# Side-chain replacements in a nanobody against a bacterial DUF3781 domain-containing protein

The target is a bacterial DUF3781 domain-containing protein, or possibly one domain of it, with the sequence: MNEALKVSITKGFKNTLLGFVRIRKNLDVTHFSDIETEAFIEEILLSTPLEDIETKGKNHYFRCVEKNAILTVNAHRLTIITAKTINNSLRTKKVT

The starting nanobody, numbered sequentially along its chain like the target, is: EVQLAESGGGLVEPGGSLRLSCAASGRTVSDLDVGWGRQAPGKQRELVATIFILGGIHYVDSVKGRFTISRDNAKNTVYLQMNSLKPEDTAVYYCNALGRDRGGARFESWGQGTQVTVSS

Co-folded model of the target and the binder:
């Protein structure tokens, strides 16, 4: 993964507007318009540091702590195939 | 469709400044991701700065702290203020817009470019 590929993915992803409904629900932004959803996805992709992008096969996992999101991009189809918030995995397990 | 017209390029000495303008027509810049790419001789075009619909801004590392992108919705125009220019910034600078048409299809548009030359 390099900066040029990250930019290419950001410019080229091809989710349908119906796919945006699922993404909005999974990211807890159901109030966003289609335009706002597109822009939010792009901000997540571009603002994710290269060291926080993991590649497994055809999939790139964008872990964007700043935007509280994990996006999985299939590079073959140029689509966001999963979206979820970063959940309780950051929770510290101290004496309860 | 969106039409993009760049201006403000020119010849400048190292350390100098230029302000590029990208005037849009056909679409409102507040409904698009608008930015600047550049292409130096013999190199691939690279995106250098973007202002997103929601107002977020991204710069590539080579221009951070020197270039500032801004948007004026009343003039339907996006600016790139380039300070502390270096010979390595010499390129044709292109305005870029990303959006969706009325059918939901994604589109990308580029302007015709404006030459920036940084030379002593």
């Amino acid at each position: 993964m390099n900066e040029a590929l990250k930019v290419s993915i950001t410019k080229g992803f091809k989710n349908t507007l119906l796919g945006f409904v699922r993404i909005r629900k999974n990211l807890d932004v159901t109030h966003f318009s289609d335009i706002e959803t597109e822009a939010f996805i792009e901000e997540i992709l571009l603002s994710t540091p290269l060291e926080d992008i993991e590649t497994k096969g055809k999939n790139h996992y964008f872990r964007c702590v700043e935007k509280n999101a994990i996006l999985t991009v299939n590079a073959h189809r140029l689509t966001i195939i999963t979206a979820k918030t970063i959940n309780n995995s950051l929770r510290t397990k101290k004496v309860t | 469709e969106v039409q993009l017209a760049e201006s403000g390029g020119g010849l400048v000495e190292p350390g100098g400044s230029l302000r590029l303008s990208c005037a849009a027509s056909g679409r409102t810049v507040s409904d698009l991701d608008v930015g600047w790419g550049r292409q130096a001789p013999g190199k691939q075009r690279e995106l250098v700065a973007t202002i997103f619909i929601l107002g977020g801004i991204h710069y590539v590392d080579s221009v951070k702290g020197r270039f500032t992108i801004s948007r004026d919705n009343a003039k339907n125009t996006v600016y790139l203020q380039m300070n502390s220019l270096k010979p390595e910034d010499t390129a044709v600078y292109y305005c870029n817009a990303l959006g969706r048409d009325r059918g939901g299809a994604r589109f990308e548009s580029w302007g015709q470019g404006t030459q920036v030359t940084v030379s002593s």

All structures and binding outcomes here are model predictions, and experiments might show something different.

## Candidate 1: Val29Phe, Leu54Glu and Leu98Phe

Together, Val29Phe in CDR1, Leu54Glu in CDR2 and Leu98Phe in CDR3 are predicted to destabilize the complex. In the starting design, Val29 has no lasting target contact, Leu54 rests on target Glu36 and Ala39, and Leu98 on target Lys11. The candidate cannot be placed reliably, so no single replacement can be blamed. The starting design remains the incumbent, the best design so far.

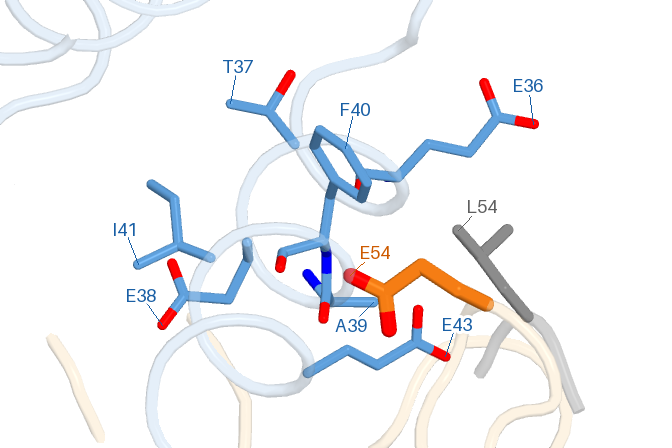
Leu54Glu overlaid on the earlier pose near target Glu36, Ala39 and Glu43, with the old side chain gray, the new one orange and target residues blue. The close-ups each come from a single predicted structure, whose polar contacts are dashed; the text goes by what most predictions agree on, which may be fewer bonds.

## Candidate 2: Arg100Asn

With Arg100Asn in CDR3, the nanobody is predicted to bind more weakly. Arg100 forms a salt bridge with Glu38 on a target helix, which the shorter, neutral asparagine cannot reproduce. The new pose is uncertain, but losing this charge pair is the likely cause. Arg100 stays.

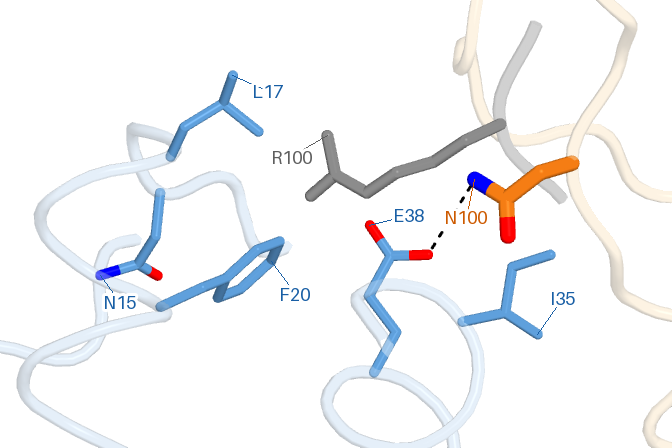
Arg100Asn with target Phe20, Ile35 and Glu38.

## Candidate 3: Leu98Phe

Leu98Phe alone is superior by the score. Leucine touches only target Lys11, whereas phenylalanine also reaches target Glu42. The larger ring plausibly covers more of the aliphatic stems of these charged side chains. This candidate becomes the incumbent.

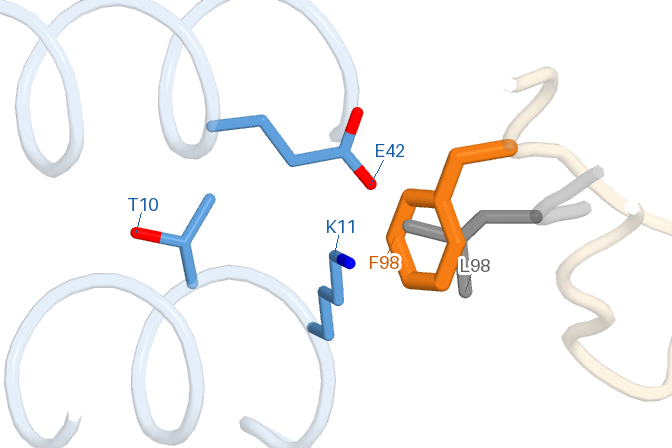
Leu98Phe with target Thr10, Lys11 and Glu42.

## Candidate 4: Ile53Met, His58Phe and Phe98Tyr

Combining Ile53Met and His58Phe in CDR2 with Phe98Tyr gives a candidate that is inferior by the score. In the incumbent, Ile53 lies against target Ala39, His58 against target Leu46 and Ser47, and Phe98 against target Lys11 and Glu42. Three packing sites change at once and no dependable pose emerges, leaving the cause unresolved. None of the replacements is kept.

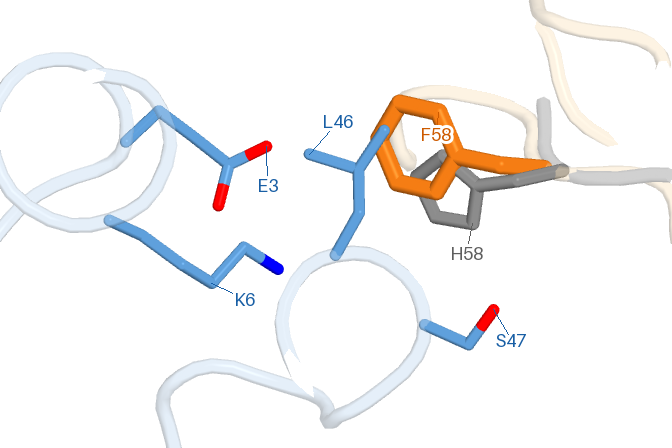
His58Phe with target Glu3, Lys6, Leu46 and Ser47.

## Candidate 5: His58Tyr and Phe98Leu

His58Tyr and the reversion Phe98Leu are jointly predicted to stabilize the complex. Tyr58 gives up histidine's contact with target Ser47, but still packs against target Leu46 and adds a hydrogen bond to target Glu3. Leu98 retains target Lys11 and loses target Glu42. Since leucine was the poorer residue in the isolated comparison at 98, tyrosine probably supplies the gain. Both pass into the new incumbent.

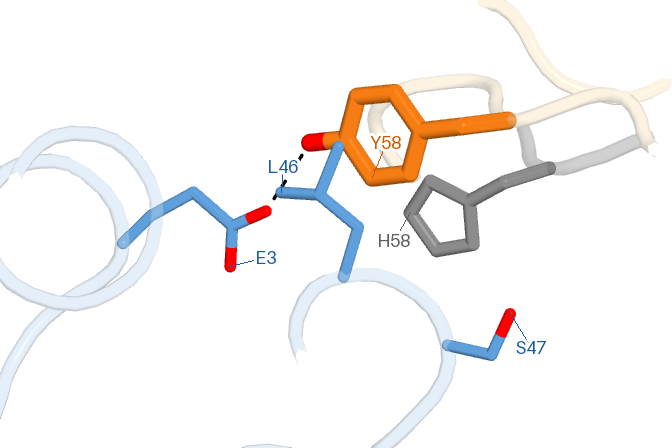
His58Tyr with target Glu3, Leu46 and Ser47.

## Candidate 6: Phe52Ser, Arg100Asn and Arg106Ile

Phe52Ser in CDR2, with Arg100Asn and Arg106Ile in CDR3, is predicted to bind far more weakly. The incumbent's Phe52 covers target Glu42, Glu43 and Leu46, and both arginines pair with target Glu38. Arg106 also bridges to target Glu42 and hydrogen-bonds to the target backbone at Thr10, Lys11 and Phe13. No credible pose remains, presumably because an aromatic surface and two positive charges disappear together. The incumbent stands.

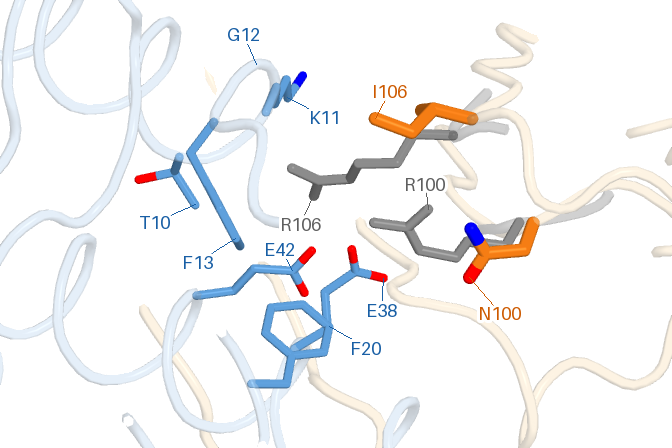
Arg106Ile and Arg100Asn overlaid on the earlier pose, with target Lys11, Phe13, Glu38 and Glu42.

## Candidate 7: Ile53Pro, Leu98Phe and Arg106Lys

The set Ile53Pro, Leu98Phe and Arg106Lys is predicted to bind more tightly. Pro53 preserves the contact with target Ala39, and Phe98 that with target Lys11. Lys106 makes fewer contacts than arginine, but keeps the salt bridge to target Glu38 and the hydrogen bonds to the target backbone at Lys11 and Phe13.

The contacts do not explain the gain. Proline may stiffen CDR2, and Phe98 has helped before, but neither is isolated here. All three are carried forward.

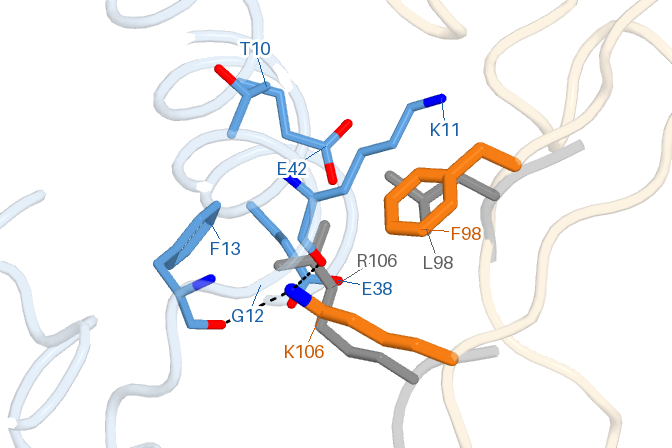
Arg106Lys and Leu98Phe with target Lys11, Phe13, Glu38 and Glu42.

## Candidate 8: Leu54Glu and Lys106Arg

Pairing Leu54Glu with Lys106Arg is predicted to destabilize the complex severely. Leu54 now nestles among target Phe32, Glu36, Ala39 and Phe40, while Lys106 holds target Glu38 and the nearby backbone. The candidate's placement is unreliable. Arginine served at 106 in earlier incumbents, so the added negative charge near an acidic helix is suspect, at least in this sequence context. Neither replacement is retained.

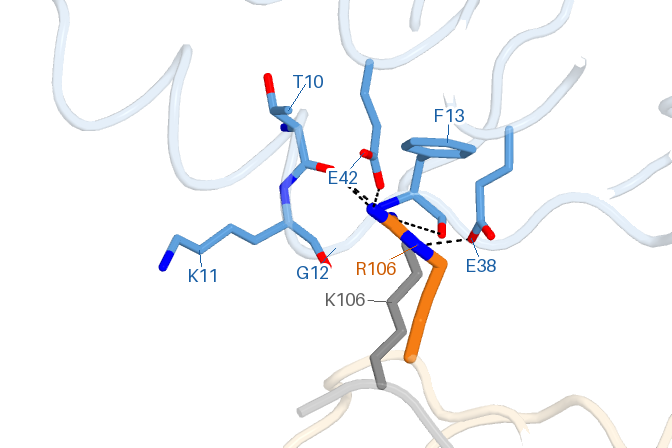
Lys106Arg with target Lys11, Phe13, Glu38 and Glu42.

## Candidate 9: Asp33Asn and Leu54Glu

Asp33Asn in CDR1, together with Leu54Glu, is superior by the score. Asp33 sits close to the like charge of target Glu42, whereas neutral Asn33 hydrogen-bonds to it. Glu54 keeps leucine's packing partners, although its carboxylate lies near target Glu43.

Elsewhere, binder Phe52 gains target Ala39, Pro53 gains target Ile35, and Ile57 forms a backbone hydrogen bond with target Lys67. Binder Leu47 loses target Val7, Phe52 loses target Leu46, and Tyr58 loses its bond to target Glu3.

Both earlier candidates with Glu54 still carried Asp33, so relieving repulsion at 33 may make the glutamate affordable. The pair forms the new incumbent, with neither effect established separately.

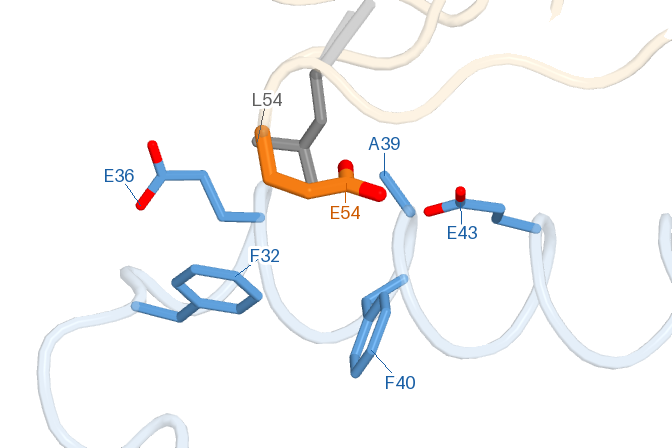
Leu54Glu with target Phe32, Glu36, Ala39, Phe40 and Glu43.

## Candidate 10: Pro53Met and Glu54Tyr

The neighboring replacements Pro53Met and Glu54Tyr yield a nanobody predicted to bind more weakly. Tyr54 maintains the packing and exchanges the repulsion from target Glu43 for a hydrogen bond, while binder Phe98 regains target Glu42. Met53, however, touches target Ile35 but no longer Ala39. Losing that contact, or proline's rigidity, may outweigh the apparent gains. The incumbent is unchanged.

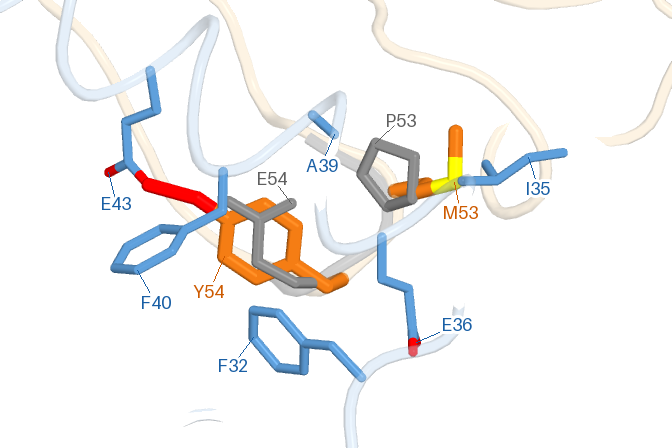
Glu54Tyr and Pro53Met with target Phe32, Ile35, Ala39, Phe40 and Glu43.

## Candidate 11: Gly56Arg and Glu108Asp

By the score, Gly56Arg in CDR2 with Glu108Asp in CDR3 is inferior. Gly56 only grazes target Glu43, whereas arginine forms a salt bridge with it and lies against target Phe32 and Phe40. Asp108 preserves the packing and salt bridge with target Lys11. Binder Asn96 also gains a hydrogen bond to that lysine, and Leu47 regains target Val7.

However, binder Pro53 and Glu54 both lose target Ala39, and Glu54 loses target Phe32. The bulky arginine may pry CDR2 from its seat, though the shorter aspartate could contribute. Both are discarded.

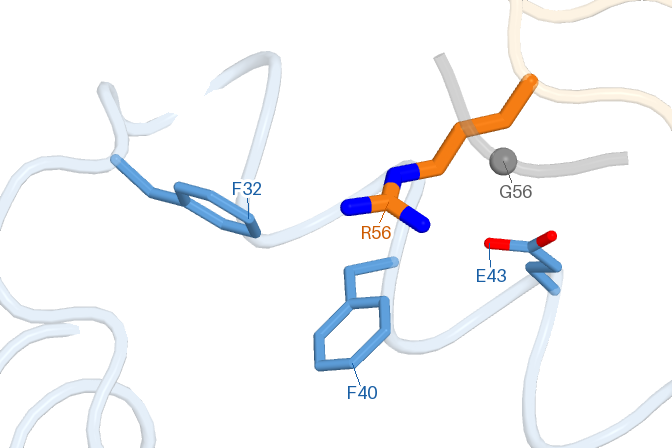
Gly56Arg with target Phe32, Phe40 and Glu43.

## Candidate 12: Glu54Gln and Phe98Val

Much weaker binding is predicted for Glu54Gln with Phe98Val. The pose shifts, and Gln54 merely brushes target Ala39 instead of filling glutamate's site. Val98 still touches target Lys11, but binder Phe52 moves from target Ala39 toward Val7, Thr10 and Lys11. Binder Asn33 loses its bond to target Glu42, and Leu47 leaves target Leu46. Shrinking residue 98 may permit this slide, although the glutamine cannot be excluded. The incumbent is retained.

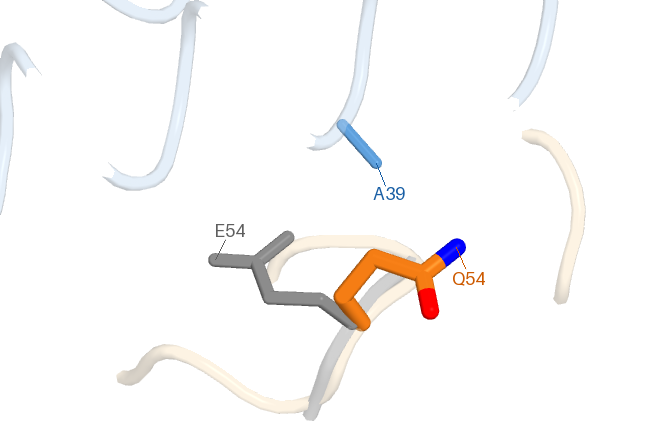
Glu54Gln and target Ala39, with the old binder overlaid on the new pose.

## Candidate 13: Glu108Ile

Glu108Ile on its own is predicted to destabilize the complex greatly. Glu108 lies along target Lys11 and forms a salt bridge with it. Isoleucine offers hydrophobic surface but no charge, and the model finds no convincing pose. Because aspartate preserved the bridge, an acidic group appears to be what this site needs. Glu108 is kept.

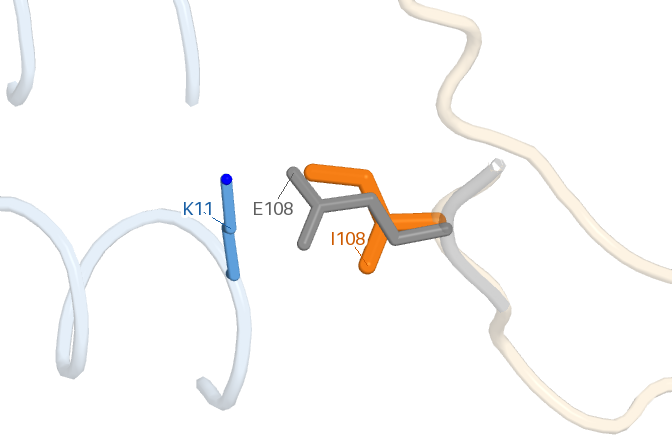
Glu108Ile overlaid on the earlier pose beside target Lys11.

## Candidate 14: Asp31Trp and Asn33Tyr

Two CDR1 replacements, Asp31Trp and Asn33Tyr, make the candidate far inferior by the score. Asp31 has only a glancing contact with target Ile35, while Asn33 hydrogen-bonds to target Glu42. With the pose unresolved, crowding by the large rings and loss of that bond are both plausible causes. Neither replacement is adopted.

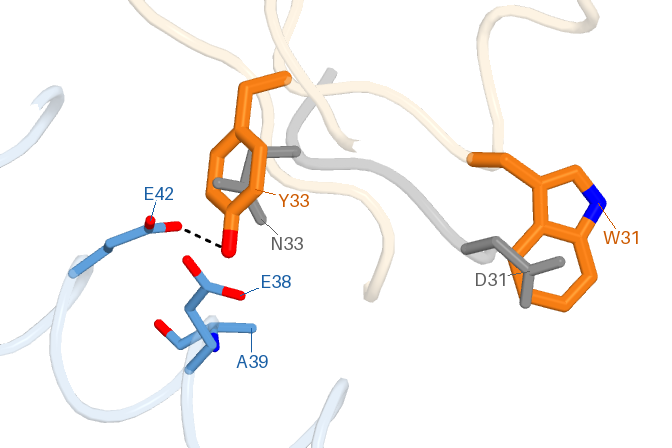
Asn33Tyr and Asp31Trp with target Glu38, Ala39 and Glu42.

## Candidate 15: Asp31Thr

Asp31Thr leaves predicted binding essentially unchanged. Threonine, like aspartate, only skims target Ile35, which suggests that charge at this peripheral position matters little. The incumbent keeps Asp31.

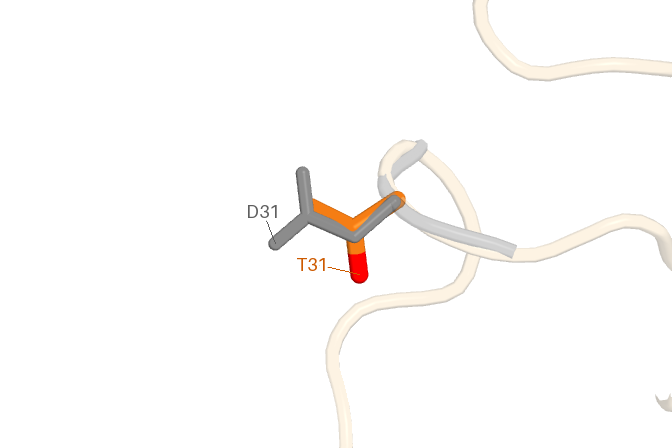
Asp31Thr, with no target residue close enough to be drawn.

## Candidate 16: Asn33His and Tyr58Val

A nanobody carrying Asn33His and Tyr58Val is predicted to bind much more weakly. The incumbent uses Asn33 to bond with target Glu42 and Tyr58 to cover target Leu46 and Ser47. Histidine may fit the first site poorly, and valine may be too short for the second, but no trustworthy pose is available to distinguish these effects. Both are dropped.

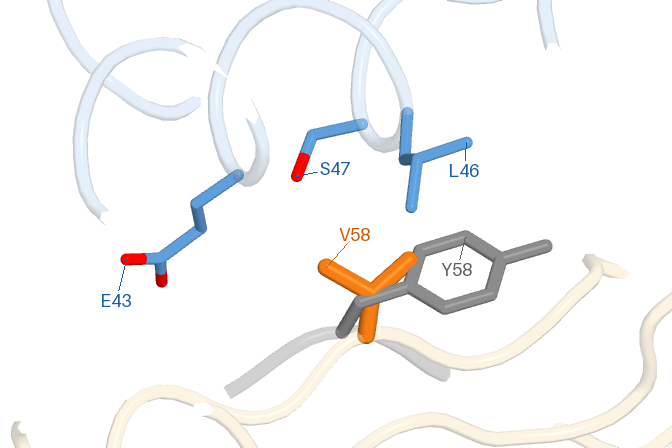
Tyr58Val with target Glu43, Leu46 and Ser47.

## Candidate 17: Thr50Asn and Tyr58Phe

Thr50Asn and Tyr58Phe, both in CDR2, are together inferior by the score. Thr50 has no persistent target contact, and Asn50 just reaches target Leu46. Phe58 packs against target Leu46 and Ser47 as tyrosine does, and binder Leu47 gains target Val7. These contacts leave the decline unexplained, and the incumbent holds.

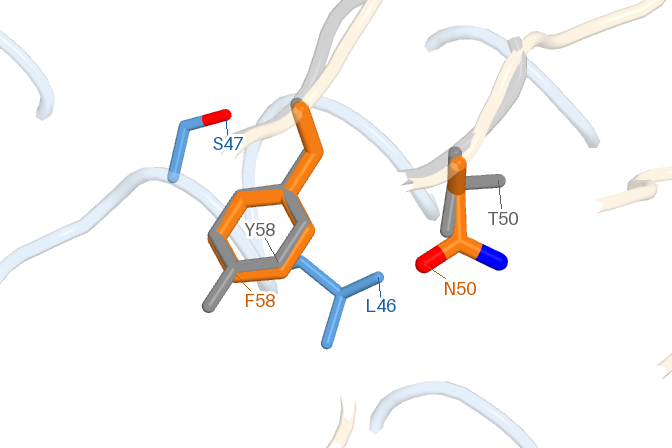
Tyr58Phe and Thr50Asn with target Leu46 and Ser47.

## The final design and what the predictions favor

Candidate 9 is the best design overall. It carries Asp33Asn, Ile53Pro, Leu54Glu, His58Tyr, Leu98Phe and Arg106Lys, has a confidently modelled interface, and is predicted to bind far more tightly than the starting nanobody.

Its sequence is: EVQLAESGGGLVEPGGSLRLSCAASGRTVSDLNVGWGRQAPGKQRELVATIFPEGGIYYVDSVKGRFTISRDNAKNTVYLQMNSLKPEDTAVYYCNAFGRDRGGAKFESWGQGTQVTVSS

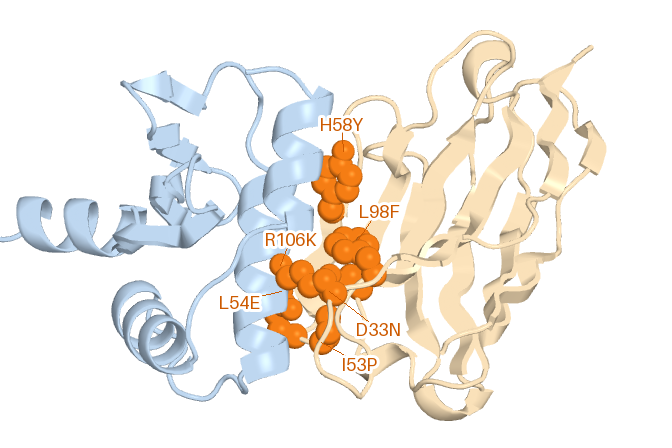
The final complex, with the target pale blue, the binder pale orange and side chains that differ from the start shown as orange spheres.

The predictions favor a CDR3 that complements the target's charges. Binder Arg100 and a basic residue at 106 pair with target Glu38, and Lys106 also bonds to the backbone of target loop residue Phe13. Target Lys11 is best met by glutamate at 108 and phenylalanine at 98. Facing target Glu42, a small neutral hydrogen-bonding residue, Asn33, is preferred.

In CDR2, the predictions favor close packing along the acidic helix: Phe52 over target Ala39, Glu42 and Glu43, compact Pro53 against target Ile35 and Ala39, and Tyr58 on target Leu46 and Ser47. Position 54 fills the site beside target Phe32 and Phe40, where glutamate succeeds only in company with Asn33. Backbone hydrogen bonds from binder Ile57 to target Glu43 and Lys67 complete the interface, along with framework Leu47 on target Leu46 and a salt bridge from framework Lys64 to target Glu66.

The clearest things to avoid are removing the charge at binder position 100 or 108. With less certainty, because they were tested in combinations, the predictions also disfavor small side chains at 52, 58 or 98, rings at 33, acids at both 33 and 54, and added bulk at 56 that gains a salt bridge at the cost of existing packing.